A small helical binder at this site must cover greasy side chains on the target's helices while accommodating the charged groups and exposed backbone around them. Burying hydrocarbon is generally favorable, whereas a polar group stripped of water needs a new partner. The target is a DUF4442 domain-containing protein from Alphaproteobacteria.

Target sequence: MSIYKMIRDHMDKSVPFAKVTGVELVEVSPQRGVAALKKRPEVENHIQTMHAGAMFTLGEAASGAALGGVLGDQLLAARPVAADASIKYLKTGKTDLTATAVANRDAEAIRQELADVGKVVFDINVAIADAEGVTVAEMVVNWHVKKTG

Starting minibinder, 66 residues: SRKMTDAEEADLYAILAEQRALKERKKEALRRAGKGSAALDEVEENYEFALTMLEGFLEERRRQKQ

Structure prediction before any mutation:
């Protein structure tokens, strides 16, 4: 079985707030995490563009997906913590949005450090794009991961 | 949708048992050292993510078998 599909399916079901907003996990892989959010009134602001909080929630979900992709089976004996996150709102979100998240370090190097040292720190960079591929927001999430044992 | 195999299920049960045993050994060591509830709670938090993930995979397997 692909551990990545198991992680994606579990994470997609297990985050109630993301579920309430309508965020869906699209991909969990060593290369990236991808999440999507369809534009609808419940996630819009007063001028009927995507709410800034909905964009943050979308990016956070994609970051978690990328974390799962990087760590894979190591998640089963790890404690990941998002230590901080920042977002830049670059343009208004006028369409459905897609967040693509990528770790700033090679996935195998992260996995090796976690195995060898018992902890690792890295950033995940998120690009949130509209239906035309235009980046409307960017996030950085700083992850701290420790082995449980 | 891919189903988990019996071998994969057995592996996950083994990992779950190992994580639970490690947690309980750490808590016992802290109790013997006279540490209070805050230290024990921290151990619980350190294992919470892994245990929840493992339990979730195995619960889905049980649903698949019904």
């Amino acid at each position: 079985m692909s551990i990545y599909k198991m992680i994606r399916d579990h994470m997609d079901k297990s985050v109630p707030f993301a579920k309430v907003t309508g965020v869906e996990l699209v991909e969990v892989s060593p290369q990236r995490g991808v999440a999507a959010l369809k534009k609808r009134p419940e996630v819009e602001n007063h001028i009927q563009t995507m709410h800034a909080g909905a964009m943050f929630t979308l990016g956070e979900a994609a970051s978690g997906a990328a974390l799962g992709g990087v760590l894979g089976d190591q998640l089963l004996a790890a404690r990941p913590v998002a230590a901080d996150a920042s977002i830049k709102y670059l343009k208004t979100g006028k369409t459905d949005l897609t967040a693509t998240a990528v770790a700033n370090r090679d996935a195998e190097a992260i996995r090796q450090e976690l195995a060898d040292v018992g902890k690792v720190v890295f950033d995940i960079n998120v690009a949130i794009a509209d239906a035309e591929g235009v980046t409307v927001a960017e996030m950085v999430v700083n992850w701290h991961v420790k082995k449980t044992g | 949708s891919r189903k988990m195999t019996d071998a994969e299920e057995a592996d996950l049960y083994a990992i779950l048992a190992e994580q639970r045993a490690l947690k309980e050994r750490k808590k016992e060591a802290l109790r013997r050292a006279g540490k209070g509830s805050a230290a024990l709670d921290e151990v619980e938090e350190n294992y919470e993510f892994a245990l929840t993930m493992l339990e979730g995979f195995l619960e889905e397997r049980r649903r698949q078998k019904q």

None of these binders has been made or assayed, and all structures and binding effects are predictions.

The binder's second helix supplies most of the starting contacts. Its F49, A50, M53, L54 and F57 lie across a target surface that includes M6, I7, H10, L75, L76 and P80, while its E45 and E60 form salt bridges with target R79 and K13. The first helix adds contacts with target M1, L76, A77 and T148. Each candidate is made from the parent sequence, meaning the best design so far, and compared with it. Edited residues always belong to the binder.

The first candidate, L54→I, is favored by the calculation. Both side chains rest against target L76 from the second helix, so the contacts do not explain the gain. Isoleucine branches closer to the backbone and may simply fit the space better. I54 is carried forward.

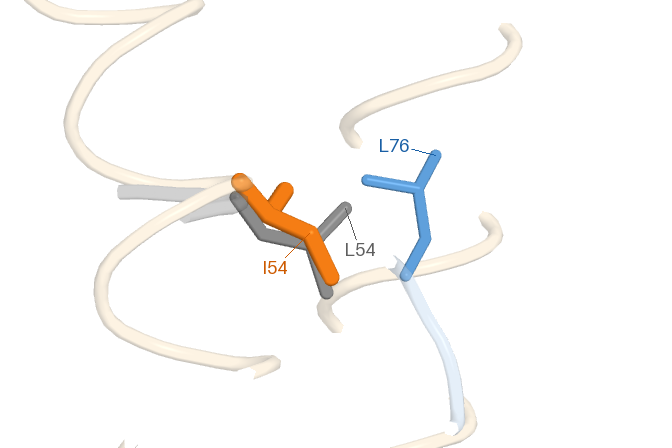
L54→I beside target L76, with the old side chain in gray, the new one in orange and the target in blue. The close-ups each come from a single predicted structure, whose polar contacts are dashed; the description keeps to bonds found in a majority of the models.

Y47→L + T52→D is strongly disfavored. In the parent sequence, Y47 lies against target T148 and hydrogen-bonds to its backbone, while T52 only grazes target H10. The candidate cannot be placed reliably on the target. Losing the ring or putting a carboxylate beside the hydrophobic face could each be responsible.

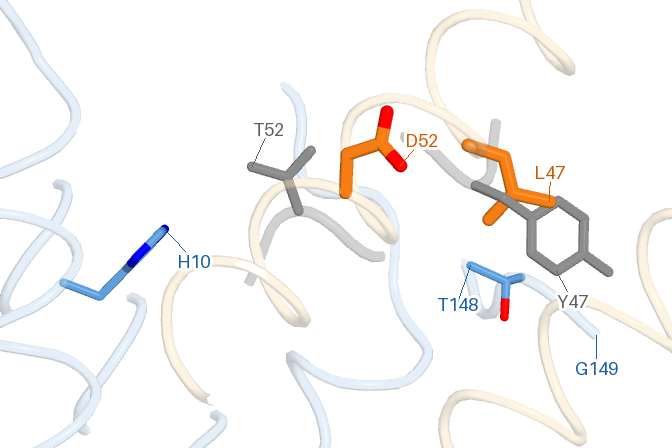
Y47→L + T52→D overlaid on the parent's pose, with target H10, T148 and G149.

A50→P + Q64→R is inferior by the score. Proline keeps alanine's contact with target L76 and adds target A78 and T148, but binder M53 loses touch with that leucine. Q64 had skimmed target M1, whereas R64 sits near the like charge of target K13. Helix distortion and repulsion are both plausible costs.

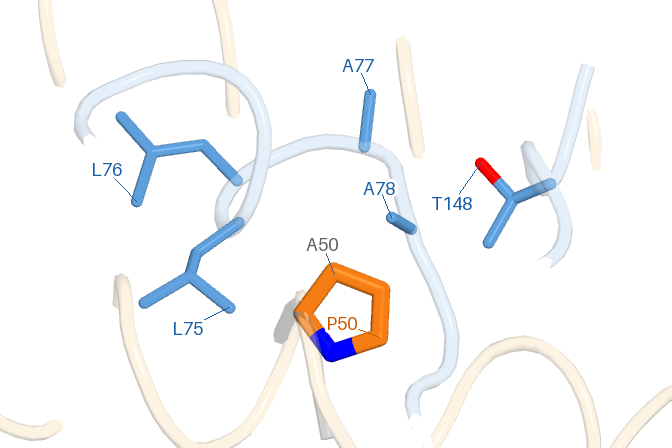
A50→P among target L75, L76, A77, A78 and T148.

The calculation strongly disfavors M53→A. Methionine reaches from the middle of the second helix to target H10 and L76, and with alanine no dependable binding arrangement emerges. A methyl group is probably too short to span these two target helices.

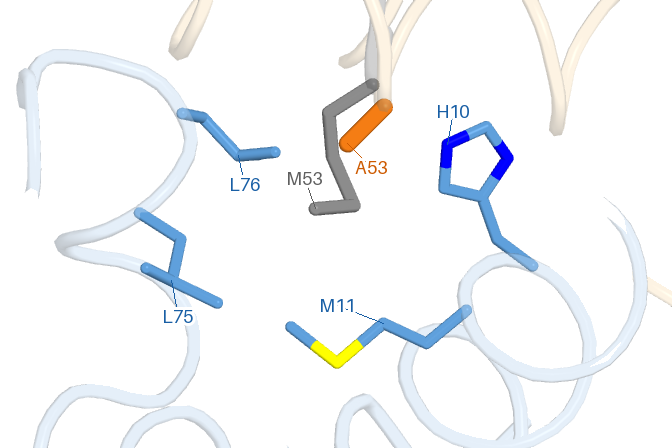
M53→A overlaid on the parent's pose, with target H10, M11, L75 and L76.

Y47→F leaves the score essentially unchanged, and the parent sequence stays. Removing the hydroxyl ends the hydrogen bond to the backbone of target T148, but the ring still lies against that residue, and binder L22 and K26 now meet target G149. The bond appears dispensable, or else the new contacts offset its loss.

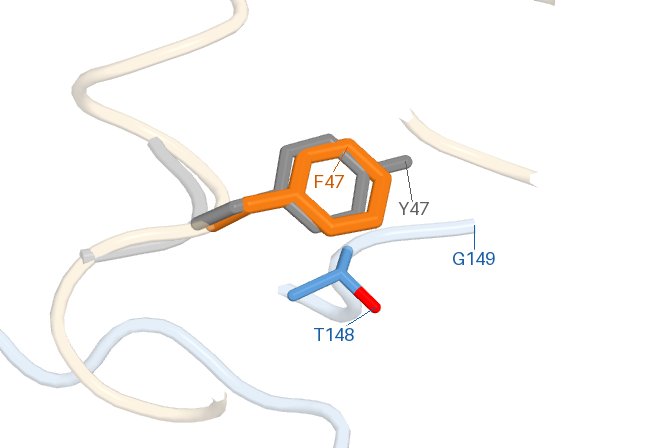
Y47→F beside target T148 and G149.

A50→P + T52→G is disfavored. P50 touches target A77, A78 and T148 as well as L76, and position 52 still only brushes target H10. However, binder M53 again leaves target L76, and binder E45 loses its salt bridge to target R79. Proline lacks a backbone NH and glycine is very flexible, so either could unsettle the helix.

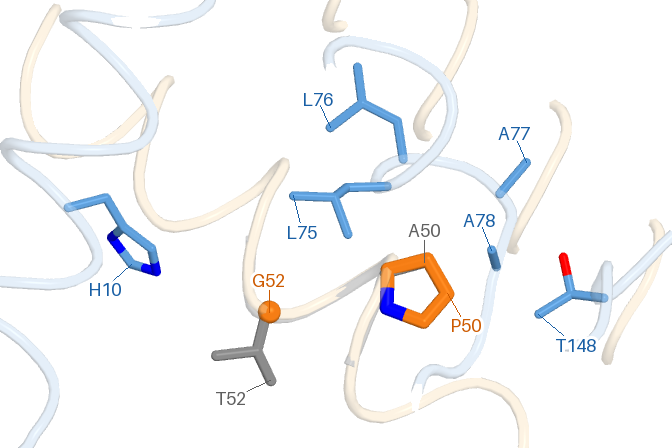
A50→P + T52→G with target H10, L75 through A78, and T148.

M53→T + E60→D is far inferior by the score, and its placement is uncertain. Both edits shorten a contacting side chain: M53 reaches target H10 and L76, and E60 pairs with target K13. The alanine result makes position 53 a likely culprit, though this pair does not separate the effects.

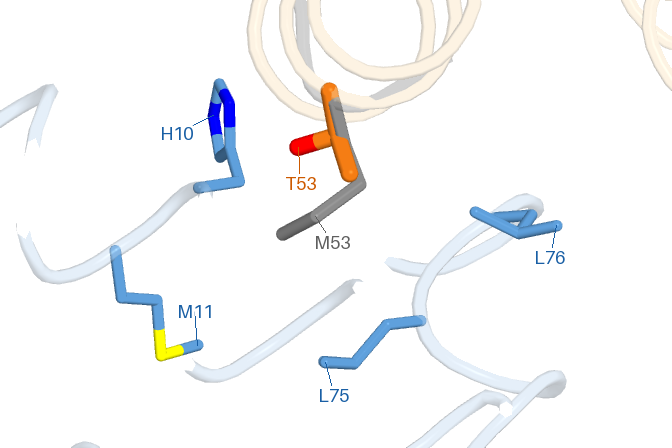
M53→T overlaid on the parent's pose, with target H10, M11, L75 and L76.

E45→H + Y47→F is heavily disfavored. Histidine still touches target R79, but a hydrogen bond replaces the salt bridge. F47 stays against target T148 without the hydroxyl's bond, and binder E8 and N46 lose their hydrogen bonds to target M1 and R79. Since Y47→F alone is neutral, the likely cost is removing the negative charge opposite the arginine.

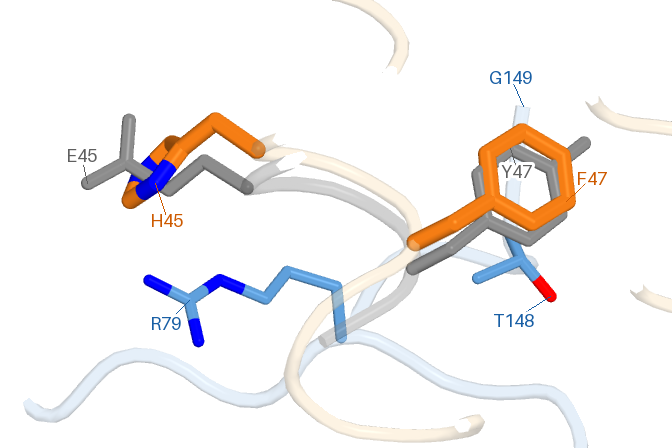
E45→H + Y47→F with target R79, T148 and G149.

By the score, F57→N is much inferior. The phenyl ring contacts target M6, I7, H10 and L76, whereas the asparagine candidate has no trustworthy modelled complex. A small polar amide is presumably a poor cover for this largely nonpolar patch.

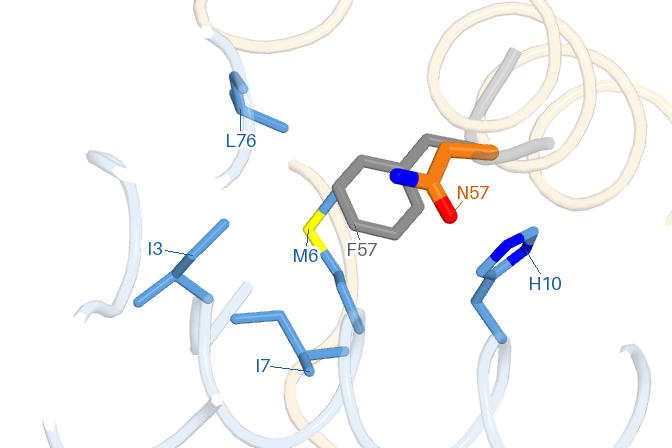
F57→N overlaid on the parent's pose, with target I3, M6, I7, H10 and L76.

M4→Y is disfavored by the calculation. In the binder's opening loop, methionine makes glancing contact with target M1 and M6, and tyrosine finds no consistent partner. So little contact is lost that the cause remains unclear.

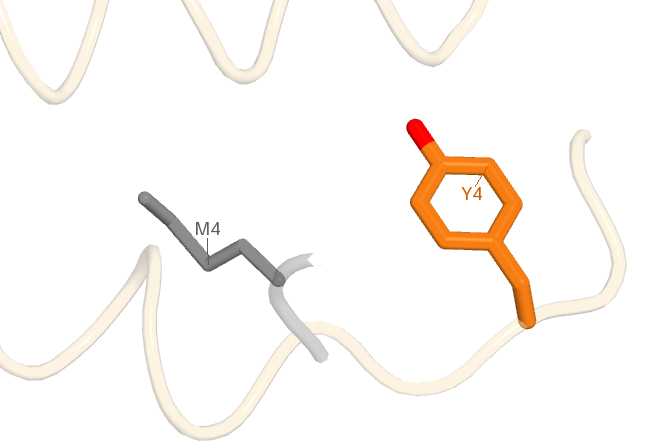
M4→Y, with the old binder overlaid on the new pose and no target residue near enough to draw.

E8→R + G56→Y is strongly disfavored. E8, on the first helix, touches target M1 and hydrogen-bonds to its backbone, and G56 just reaches target H10. The candidate's position on the target is unresolved. Arginine cannot replace glutamate as a hydrogen-bond acceptor, and tyrosine may be too bulky for glycine's space, but neither edit is isolated.

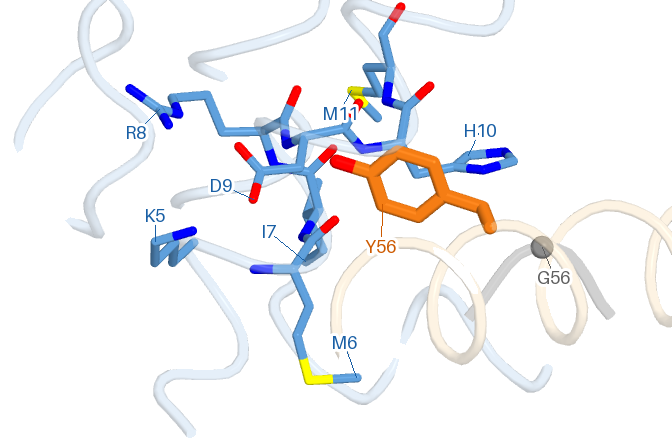
G56→Y overlaid on the parent's pose, with target K5 through M11.

F49→I comes out far inferior. Phenylalanine sits against target L75 and P80, and isoleucine yields no reliable complex. Both are hydrophobic, which suggests that the ring's reach and flat shape matter here.

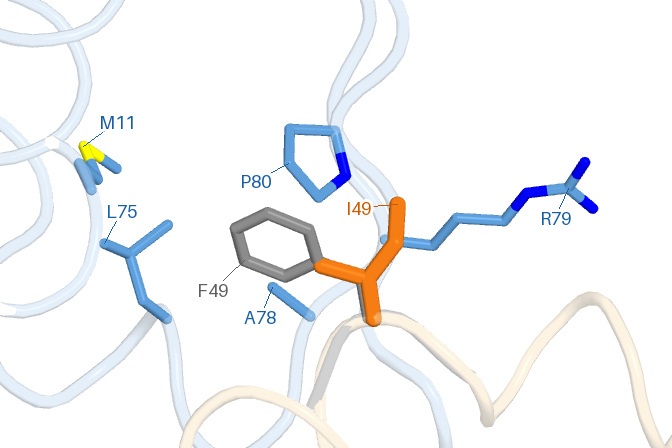
F49→I overlaid on the parent's pose, with target M11, L75, A78, R79 and P80.

R2→E + E60→M is strongly favored. Loop position 2 now makes only faint contact with target M1, which arginine had leaned on. Position 60 exchanges its salt bridge with target K13 for packing against target M6 and D9, and binder F57 gains target I3. A wider nonpolar contact may outweigh an ion pair that competes with water, although the charge reversal at position 2 could also contribute. Both edits enter the parent sequence.

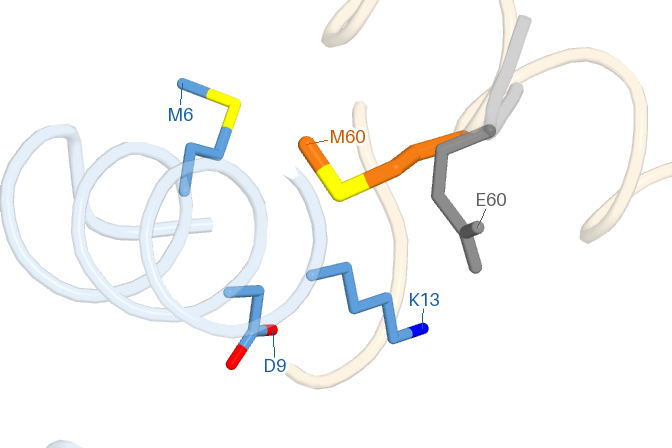
E60→M with target M6, D9 and K13.

The calculation heavily disfavors M4→V + Q19→R. Valine contacts target M6 more fully than methionine does. On the first helix, arginine keeps glutamine's contacts with target A77 and T148 and adds a bond to the latter's backbone, while binder N46 settles against target R79. Yet binder K26 and Y47 lose their own bonds to that backbone, and binder M53 loses target L76. Arginine may displace its neighbors, but valine's share is unknown.

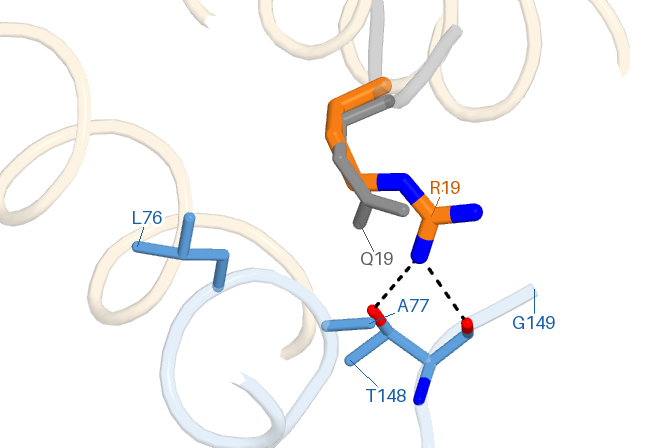
Q19→R with target L76, A77, T148 and G149.

N46→E + Y47→F is superior by the score. Position 46 moves its hydrogen bond from target R79 to the backbone of target G149. F47 lies against target T148 and G149, while the bonds from binder positions 47 and 26 to the T148 backbone disappear. The earlier neutrality of Y47→F points toward glutamate, but the background has changed and the edits may cooperate. Both are kept.

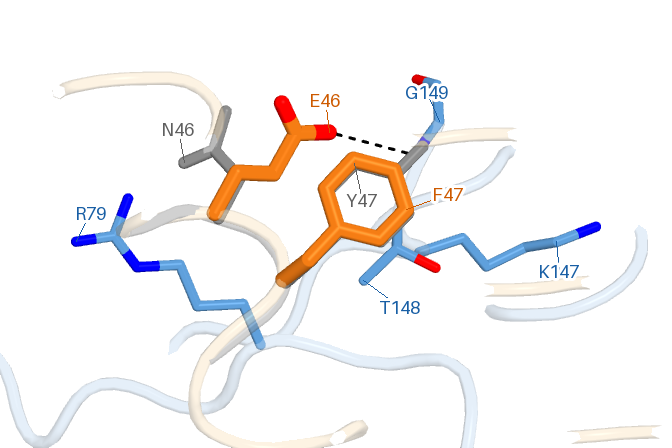
N46→E + Y47→F with target R79, K147, T148 and G149.

E46→Y is strongly disfavored. Glutamate bonds to the backbone of target G149, but the tyrosine candidate is too uncertainly placed to assign contacts. A bulky ring may not suit a polar edge that accommodates asparagine and glutamate.

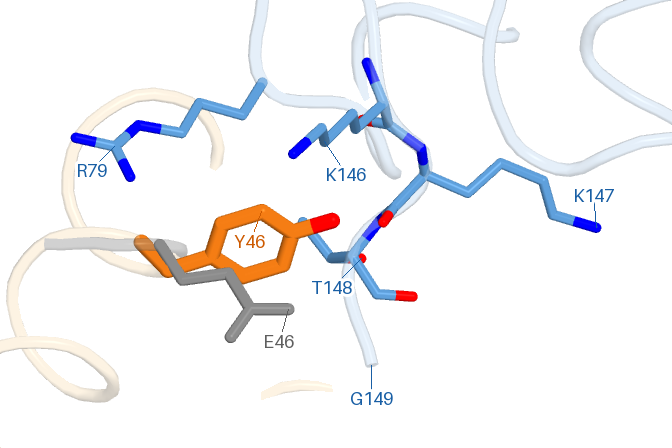
E46→Y overlaid on the parent's pose, with target R79 and K146 through G149.

E46→I + F49→W is far inferior to the parent sequence, with no well-defined complex. Isoleucine's side chain cannot make glutamate's hydrogen bond to target G149, and tryptophan may overfill phenylalanine's place against target L75 and P80. Either could account for the drop.

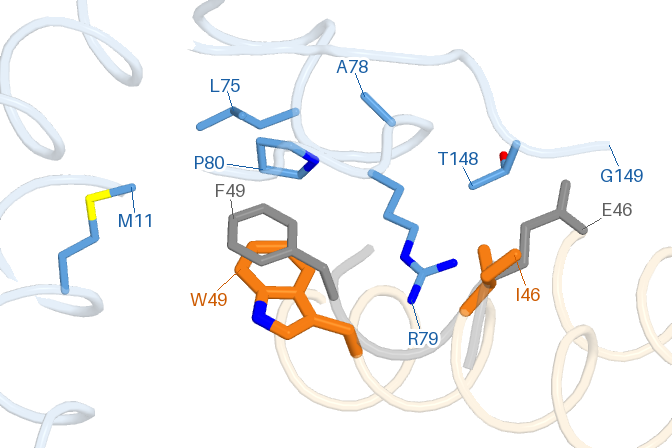
E46→I + F49→W overlaid on the parent's pose, with target L75, R79, P80, T148 and G149.

The best design of the series carries R2→E + N46→E + Y47→F + L54→I + E60→M. It is far superior to the start by the score, and its interface is predicted with confidence.

Final sequence: SEKMTDAEEADLYAILAEQRALKERKKEALRRAGKGSAALDEVEEEFEFALTMIEGFLEMRRRQKQ

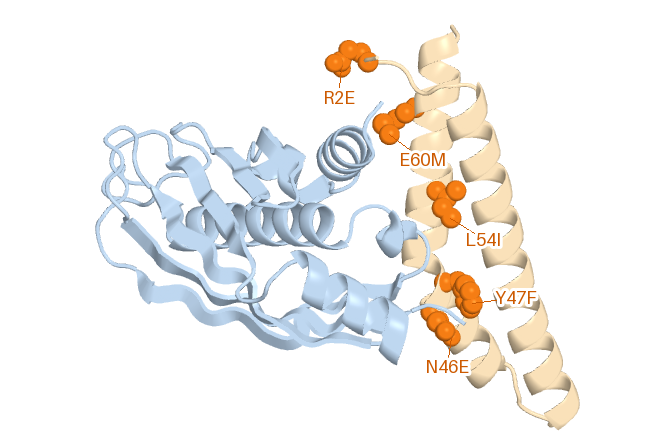
The final complex, with the target pale blue, the binder pale orange and side chains that differ from the start as orange spheres.

Against this target, the predictions favor a closely fitted hydrophobic face on the binder's second helix. It has phenylalanine at 49 against target L75 and P80, a long nonpolar side chain at 53 across target H10 and L76, and a ring at 57 over target I3, M6, I7, H10 and L76. Binder I15, A50 and I54 further enclose that leucine. Methionine at 60 extends the face, though it is favored only as a pair with binder E2, neither having been tried alone.

At the rim, the predictions favor an acid at 45 opposite target R79, and glutamate at 46 with an aromatic ring at 47 along target T148 and G149. Binder E8 and Q19 retain hydrogen bonds to target M1 and T148. For predicted binding, the things to avoid are shortening 53 or 57, reshaping 49, putting a hydrophobic side chain at 46 and, probably, placing proline in the contact helix. New contacts deserve caution whenever they come with binder M53 pulling away from target L76.